# Side-chain substitutions in a minibinder against Dromaiocalcin-1-like

The target was Dromaiocalcin-1-like, from Neognathae.

Target sequence: MGPATFLGLCLLGCLVLHPTLPGAEATKCPRGWLSFGGHCYGYFGQGLSWRKAEAWCQATRGGHLASLHSPEEHRALATFIAQRPRREDEDDSVWIGLHRRRQSWLWADGSPRRYWAWEGDDGPGPGPVGQPCAALEDSAGFMAWEGESCVERKPFVCKYAA

Starting binder sequence: MTKEEYEELAEKLMYELLSLLGEDDEKFELMANNMRLFRKNPKKNLEKAREIAKEMAKKMTKEEYELLARFLAAEFPEDEEEVRKIFEEAQ

Structure prediction before any mutation:
């Protein structure tokens, strides 16, 4: 299988999935989910530990806890979260897919880290305490990340490709 | 049912499942493992799905078990008959 054949198959697959043809239907997400940048994001208000929340995302739609790669994606997600029920009565942060392993912060979906939004310049680094996890901070309108104990139960957001 | 009606049902049942089973670690793990098997490749993982379904039938209430079966049937409508058979046979 030559490079041209591989590239042709890849390009053909991308074209088939992209709504570029007349009459092609737009990518659809479940009702009540956020659609942004070819991805769907679902909010779950049930409090789960970070590990259980990630397992749920993988199990339900083959996704992961949400990764964030741009200010635009982050703002869209933060706005979506703020519109969820009981957001005014809850002072809870919301799990995203960022966690620390072996001294490195990694997205659960394996995507490269290209965007940072820690509340402080140095980030909230919780020190040498197991596998620190990150959540979107309610008091910052969900526009900043903070480090949290991974065993805390929090609402969470799953992300998957549409 | 239309594809959209199946999707709406699956979404509704997903939130009910989380509410009902989210706090019980053992039941949550069984549910999540079963869902992952169907999502990967339901036809290739049927034997494993049957074994997990038997364990779930022993450890979950009838309400919990039937809710999960309904969710999987709605989430994988092309495999609805096979899903129902697996869950019925495991009881």
């Amino acid at each position: 299988m030559g490079p041209a054949t591989f590239l042709g198959l890849c390009l053909l697959g991308c074209l088939v999935l992209h709504p570029t043809l007349p009459g092609a239907e737009a990518t659809k997400c479940p009702r009540g989910w956020l659609s942004f940048g070819g991805h769907c994001y679902g909010y779950f208000g049930q409090g789960l530990s970070w590990r259980k929340a990630e397992a749920w995302c993988q199990a339900t739609r083959g996704g992961h806890l949400a990764s964030l790669h741009s200010p635009e994606e982050h703002r869209a997600l933060a706005t979506f979260i703020a519109q969820r029920p009981r957001r005014e009565d809850e002072d809870d942060s919301v799990w995203i897919g960022l966690h620390r392993r072996r001294q490195s912060w990694l997205w659960a979906d394996g995507s490269p880290r290209r965007y940072w939004a820690w509340e402080g310049d140095d980030g909230p680094g919780p020190g040498p305490v197991g596998q620190p996890c990150a959540a979107l901070e309610d008091s910052a309108g969900f526009m900043a990340w903070e480090g949290e104990s991974c065993v805390e139960r929090k609402p969470f957001v799953c992300k998957y490709a549409a | 049912m239309t594809k959209e009606e199946y999707e709406e049902l699956a979404e509704k049942l997903m939130y009910e499942l989380l509410s009902l089973l989210g706090e019980d670690d053992e039941k949550f793990e069984l549910m999540a493992n079963n869902m992952r098997l169907f999502r990967k490749n339901p036809k290739k993982n049927l034997e494993k799905a049957r074994e997990i379904a038997k364990e779930m039938a022993k450890k979950m209430t009838k309400e919990e078990y039937e809710l999960l079966a309904r969710f999987l049937a709605a989430e994988f409508p092309e495999d609805e008959e096979e899903v129902r058979k697996i869950f019925e046979e495991a009881q």

All structures and changes in binding described here were predicted by computation, and none was observed experimentally.

## Helix 2 and neighbouring helices

The first variant combined E8I in helix 1 with R39E in helix 2, and predicted binding fell far below that of the starting design, which served as the initial reference. Binder E8 had only grazed target R31, whereas binder R39 had hydrogen-bonded to the backbone of target A59 and T60 and rested against T60 and R61. The variant could not be placed reliably on the target. Glutamate cannot donate hydrogen bonds as arginine does, which may have mattered, but neither substitution was tested alone.

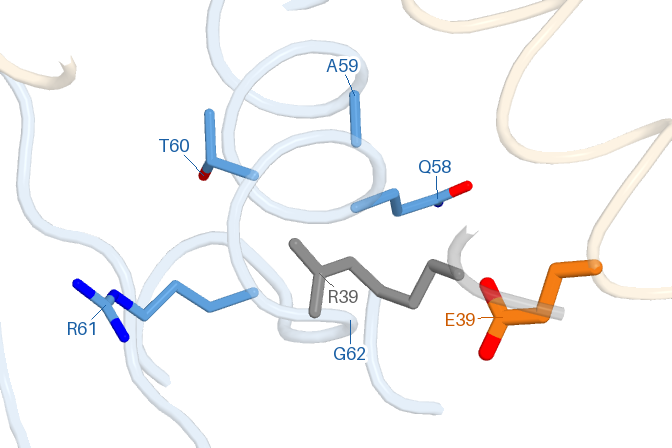
R39E near target Q58, A59, T60 and R61, with the variant laid onto the reference pose (old side chain gray, new orange, target residues blue). Here and below, any dashes link polar atoms that lie close in one sampled model; the text follows the consensus of the predictions, so the two can differ.

When introduced together, R36K and F71L were predicted to impair binding severely. Binder R36, in helix 2, had lain against target Q58 and A59, while binder F71, in helix 4, had made no consistent contact. No dependable pose emerged. Shortening the former or disturbing the fold around the latter could each have contributed.

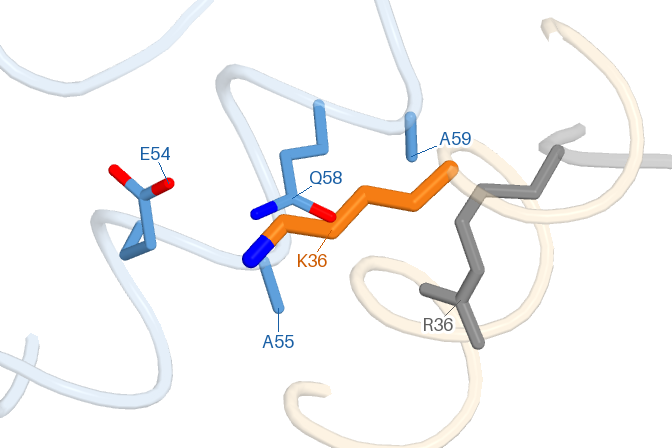
R36K near target A55, Q58 and A59, with the variant superposed on the reference pose.

## The loop after helix 1 and its flanking helices

With E23R, the binder was expected to bind far less tightly. Binder E23, in the loop, had formed a salt bridge with target R153, but the arginine found no lasting partner. The pose shifted, separating binder L18 from target L48, binder R36 from target A59, and loosening the packing of binder R39 against target T60. Exchanging an attraction for a repulsion between positive charges was the likely cause.

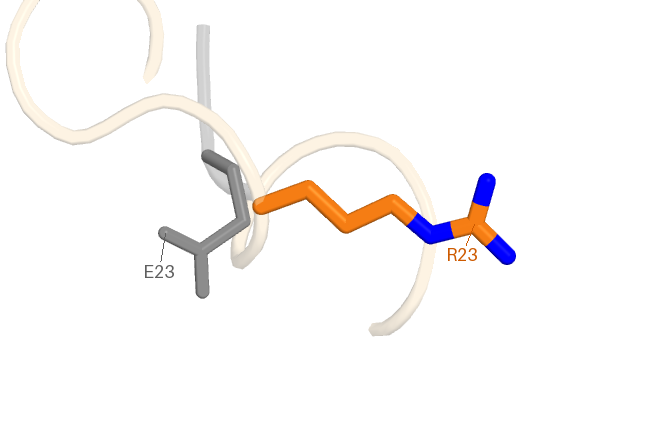
E23R, with the old binder laid onto the new pose and no target residue near enough to draw.

Computed against the reference, the pairing of S19R in helix 1 and N34I in helix 2 was favorable for binding. Binder residue 19 only brushed target Q46 as either serine or arginine, and binder residue 34 had no regular contact in either form. The contacts therefore did not explain the gain, nor could it be assigned to one substitution. Both were carried forward in the new reference.

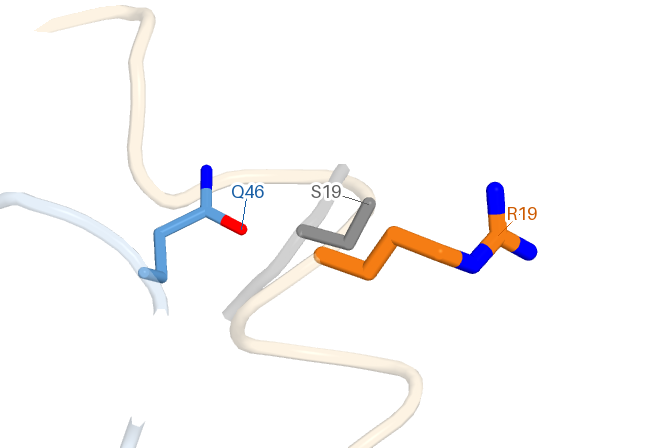
S19R beside target Q46.

E11F, in helix 1, probably caused a large loss of affinity, according to the prediction. In the reference, binder E11 lay against target P30 and hydrogen-bonded to the backbone of target R31. Phenylalanine packed against target P30, W33 and R61 but made no such bond. A polar interaction thus appeared more valuable here than broader nonpolar contact, and the glutamate was retained.

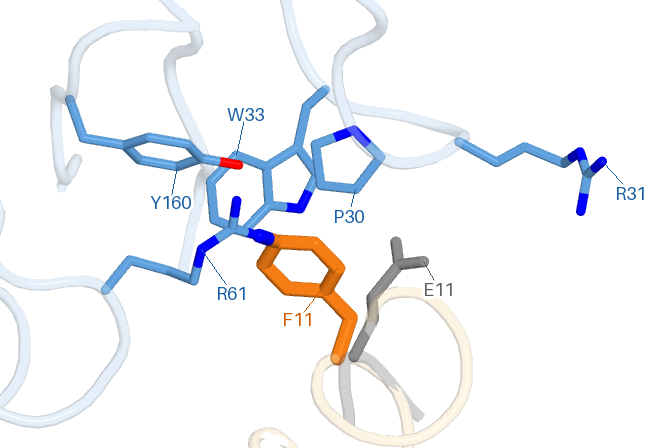
E11F among target P30, R31, W33, R61 and Y160.

The binder carrying E23Q was predicted to be poorer than the reference. In that reference, binder E23 made only marginal contact with target Q46 and R153; glutamine hydrogen-bonded to R153, and the pose moved. Together with E23R, this suggested that the loop benefited from a negative charge near target R153, for which a neutral hydrogen bond did not compensate.

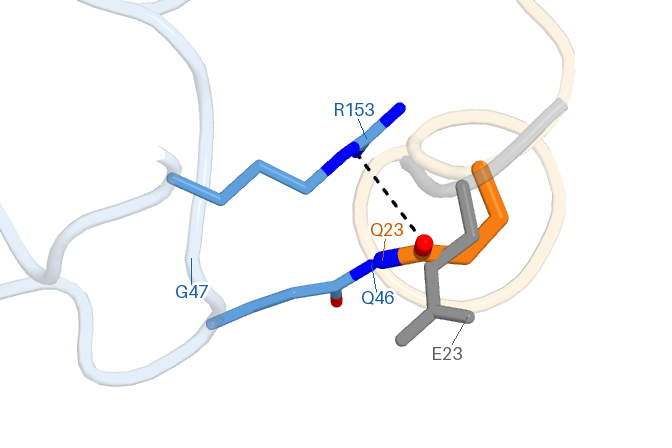
E23Q with target Q46, G47 and R153.

## Helix 1 against the target's aromatic surface

For Y15W, predicted binding went down. Binder Y15 had hydrogen-bonded to target W33 and packed against target F44. Tryptophan preserved the packing but lost the bond, and binder L18 parted from target F156. The larger ring, lacking the tyrosine hydroxyl, may have altered how this part of the helix was seated.

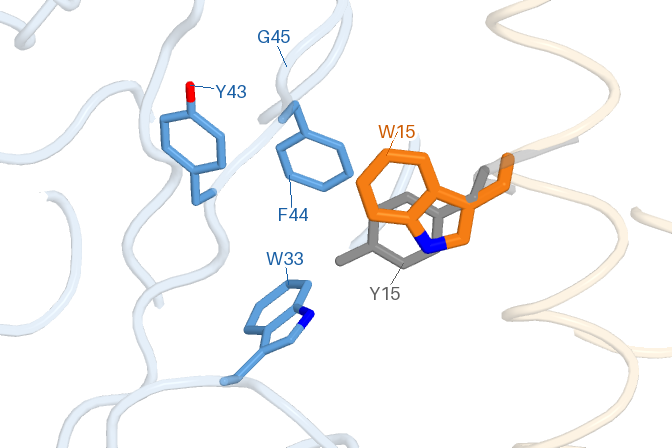
Y15W with target W33, Y43, F44 and G45.

Introducing Y15E and G22A into helix 1 impaired binding in the model. Glutamate retained neither of the tyrosine's interactions with target W33 and F44. Alanine kept the backbone hydrogen bond from binder position 22 to target K52 and added packing against target Q46. Elsewhere, binder M35 reached target W56 and T60, while binder L18 lost target F156. Removal of the aromatic ring was a plausible cause, although the effect of G22A alone remained unknown.

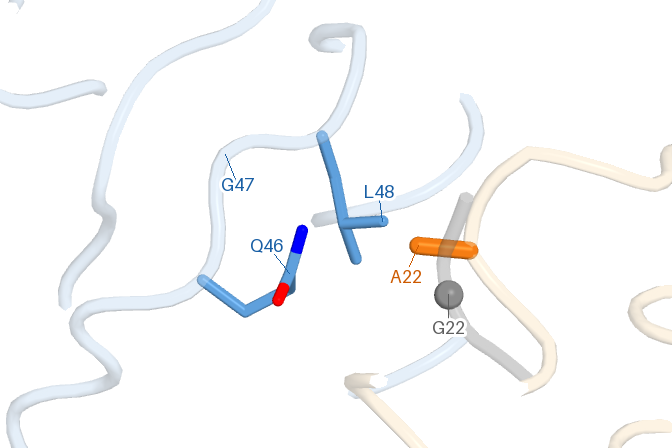
G22A beside target Q46, G47 and L48.

With M14L and E23Q, the binder was expected to bind less tightly. Leucine at binder position 14 met target F44, W56 and T60, just as methionine had. The loop glutamine replaced glancing contacts with hydrogen bonds to target R153 and the backbone of target G47. Binder E11 also gained contact with target W33, and binder F28 with target A55. Because E23Q had been unfavorable by itself, this result did not establish any harm from the leucine.

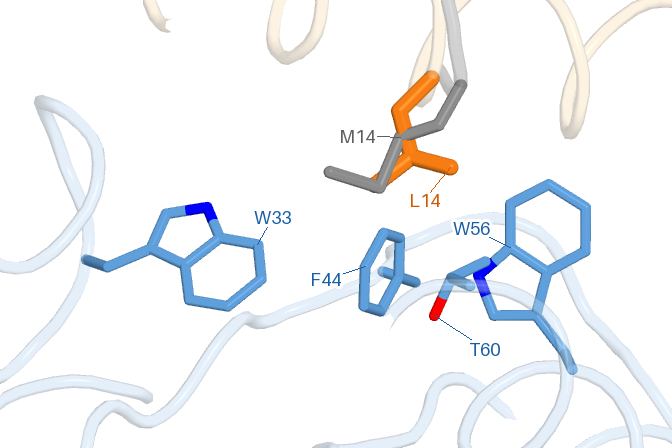
M14L among target W33, F44, W56 and T60.

## Around the end of the target helix

Relative to the reference, the computed effect of M35K with E75L was strongly negative for binding. Binder M35, in helix 2, had rested on target A59, while binder E75, in helix 4, had scarcely reached target T60 and R61. The variant had no well-defined placement from which new contacts could be read.

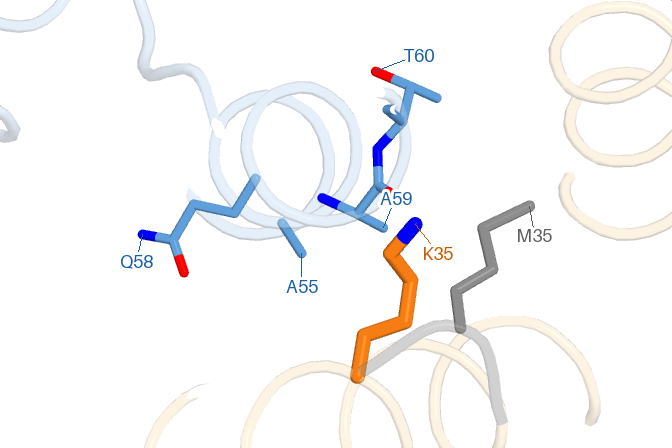
M35K near target A55, Q58, A59 and T60, with the variant laid onto the reference pose.

The prediction for M35K alone pointed to a probable large loss of affinity. The methionine's contact with target A59 again gave way to an uncertain pose, so E75L was not needed to produce the decline. Lysine presumably brought a charge into a nonpolar contact, where shedding its surrounding water would be costly.

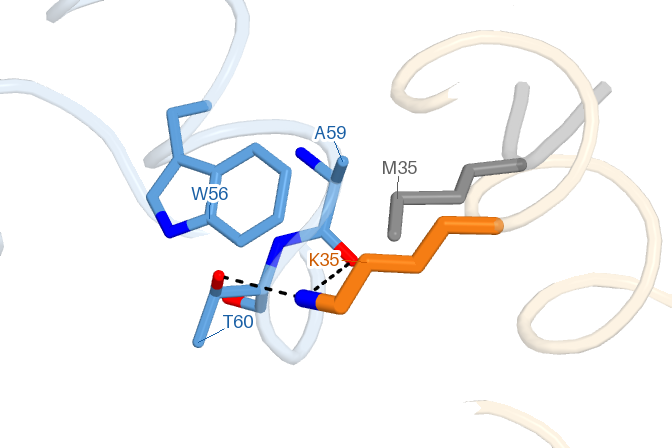
M35K with target W56, A59 and T60.

R39L gave a binder modelled as roughly on par with the reference, and it was not adopted. Binder R39 had hydrogen-bonded to the backbone of target Q58, A59 and T60 and lain along target R61 and G62. Leucine instead packed against target A59 and R61, while binder M35 gained contact with target W56. The arginine's hydrogen bonds thus seemed dispensable when nonpolar packing took their place.

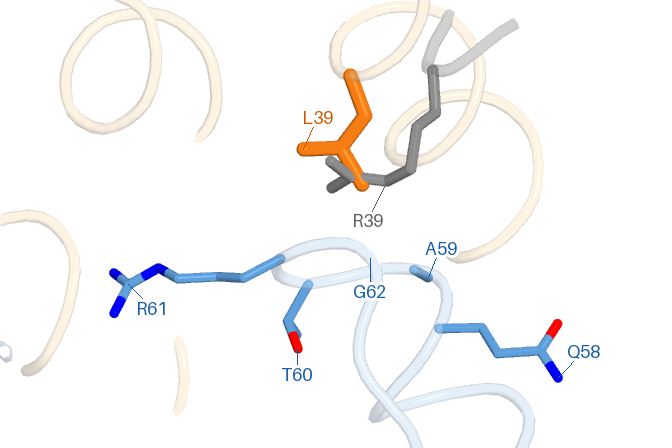
R39L beside target Q58, A59, T60, R61 and G62.

For the combination of R19K and R39K, predicted binding decreased. Binder position 19 remained at the fringe of target Q46. At binder position 39, lysine lost the backbone hydrogen bonds and only skimmed target Q58, R61 and G62. It may have offered neither arginine's bonding nor leucine's packing, although a contribution from R19K could not be excluded.

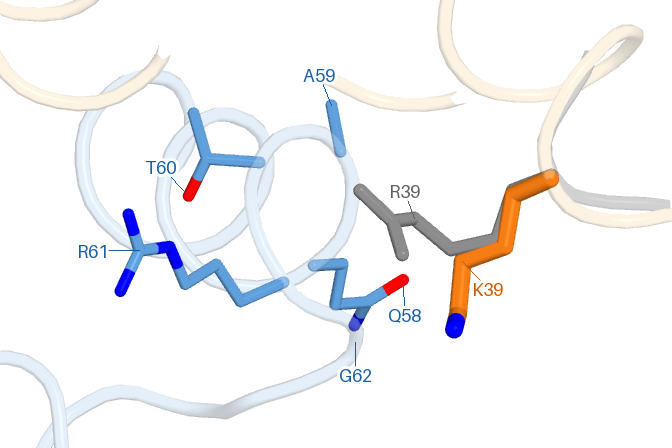
R39K beside the target segment from Q58 to G62.

When introduced into helix 1, A10I improved predicted binding. The alanine had made no sustained contact, whereas isoleucine reached target R61. Binder L18 also gained a backbone hydrogen bond to target Q46, while binder R39 lost its bond to the backbone of target T60. The larger side chain probably helped by covering the aliphatic part of the target arginine. This variant became the reference, carrying A10I alongside S19R and N34I.

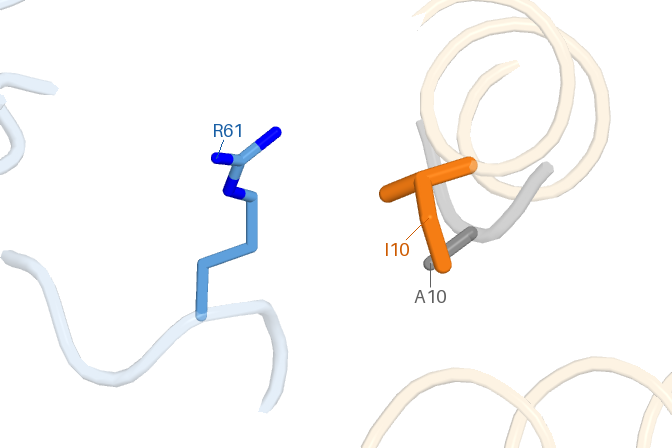
A10I beside target R61, with the old binder laid onto the new pose.

With M35F, the binder was expected to bind about as tightly as the new reference. Phenylalanine rested on target A59 as methionine had, and the methionine was kept. Set beside M35K, the result suggested that nonpolar character mattered more than exact shape at this binder position.

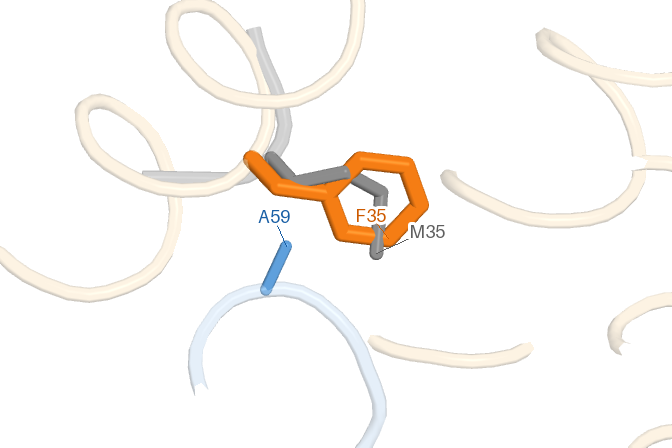
M35F beside target A59.

## Helix 1 opposite target F44

The computed comparison of Y15R with the reference was unfavorable for binding. Binder Y15 had packed against target F44 and hydrogen-bonded to target W33 and the backbone of target Y43. Arginine maintained the F44 and Y43 interactions but lost the bond to W33, and the binder adopted a different pose. Every replacement tried at this position lacked that bond, suggesting that tyrosine's combination of ring and hydroxyl suited the site.

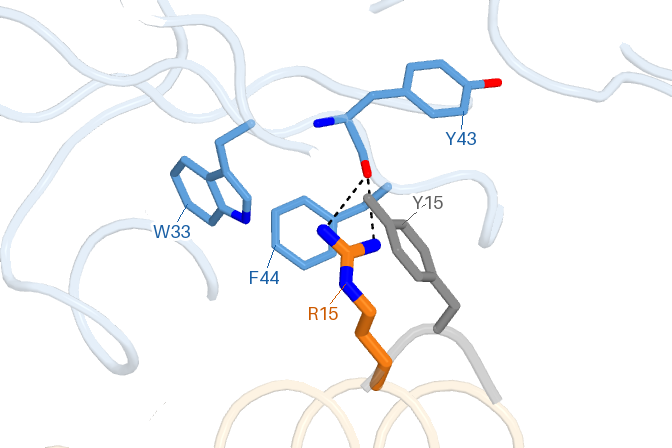
Y15R with target W33, Y43 and F44, with the old binder superposed on the new pose.

L18W was best read as a large loss in predicted affinity. Binder L18 had nestled among target F44, Q46, W56 and F156, with a backbone hydrogen bond to Q46. Tryptophan touched the same residues and target G45 but lost that bond, while binder R39 regained its bond to the backbone of target T60. These contacts did not readily explain so large a decline; the indole may have been too bulky for the site.

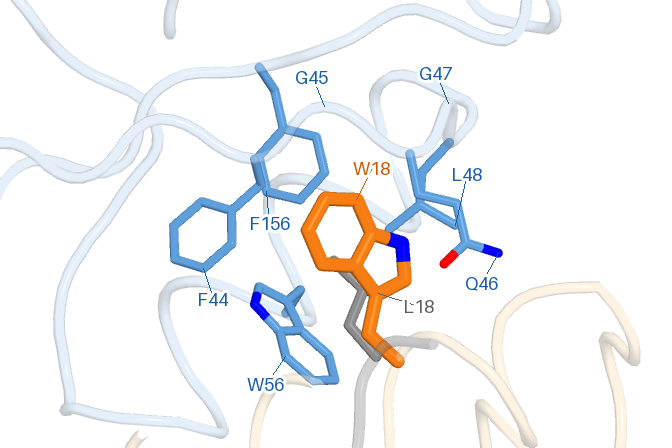
L18W among target F44, G45, Q46, W56 and F156.

The binder bearing L18D was predicted to be far poorer than the reference. Where leucine had fitted against target F44, Q46, W56 and F156, aspartate yielded no trustworthy arrangement of the complex. Burying a short, charged side chain against this largely aromatic surface would probably be costly and would sacrifice nonpolar packing.

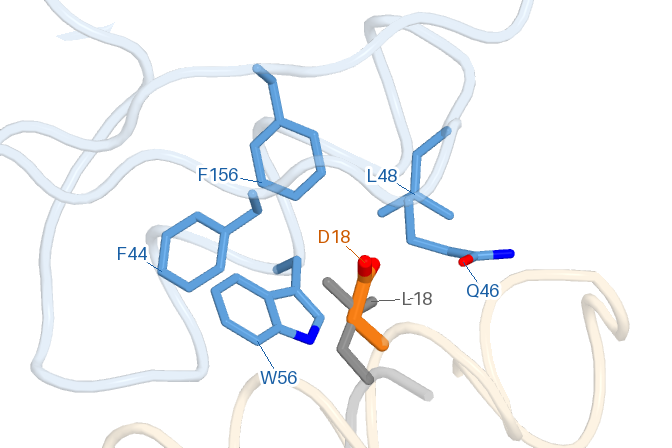
L18D with target F44, Q46, L48, W56 and F156.

## The interface as a whole

The best design carried A10I, S19R and N34I. Its predicted binding was far better than that of the starting design, and its interface was modelled with confidence.

Final binder sequence: MTKEEYEELIEKLMYELLRLLGEDDEKFELMANIMRLFRKNPKKNLEKAREIAKEMAKKMTKEEYELLARFLAAEFPEDEEEVRKIFEEAQ

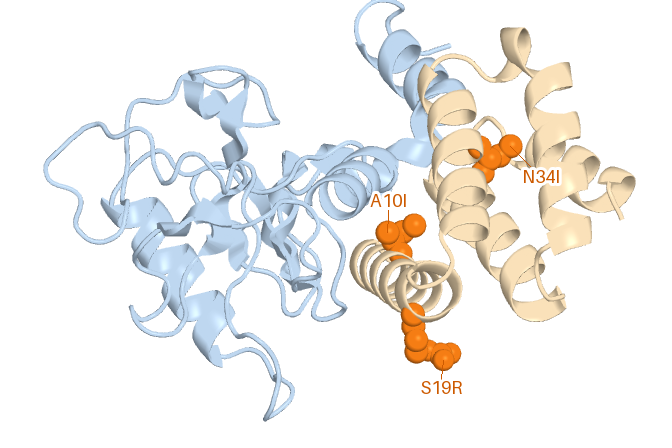
The final complex, with the target pale blue, the binder pale orange and side chains that differ from the start as orange spheres.

The predictions favored a nonpolar core in which binder M14, L17, L18, F28 and M31 covered the target surface around F44 and W56. Leucine was preferred at binder position 18, tyrosine at 15 and glutamate at 11, the latter two hydrogen-bonding to target W33. Near the end of the target helix, the preferences were for isoleucine at binder position 10 against target R61, methionine or phenylalanine at binder position 35 against target A59, and arginine or leucine at binder position 39. Binder R19 and I34 were favored as a pair, for reasons that remained unclear.

Around this core, acidic binder residues met basic target residues: binder E4 and E8 paired with target R31, and binder E7, E23, D25 and E29 with target R61, R153, K52 and R51, respectively. Of these, only E23 was varied alone, and the predictions favored keeping its negative charge. They also argued against aspartate or tryptophan at binder position 18, lysine at 35, and giving up the hydrogen bonds at 11 and 15, even where a larger side chain touched more of the target.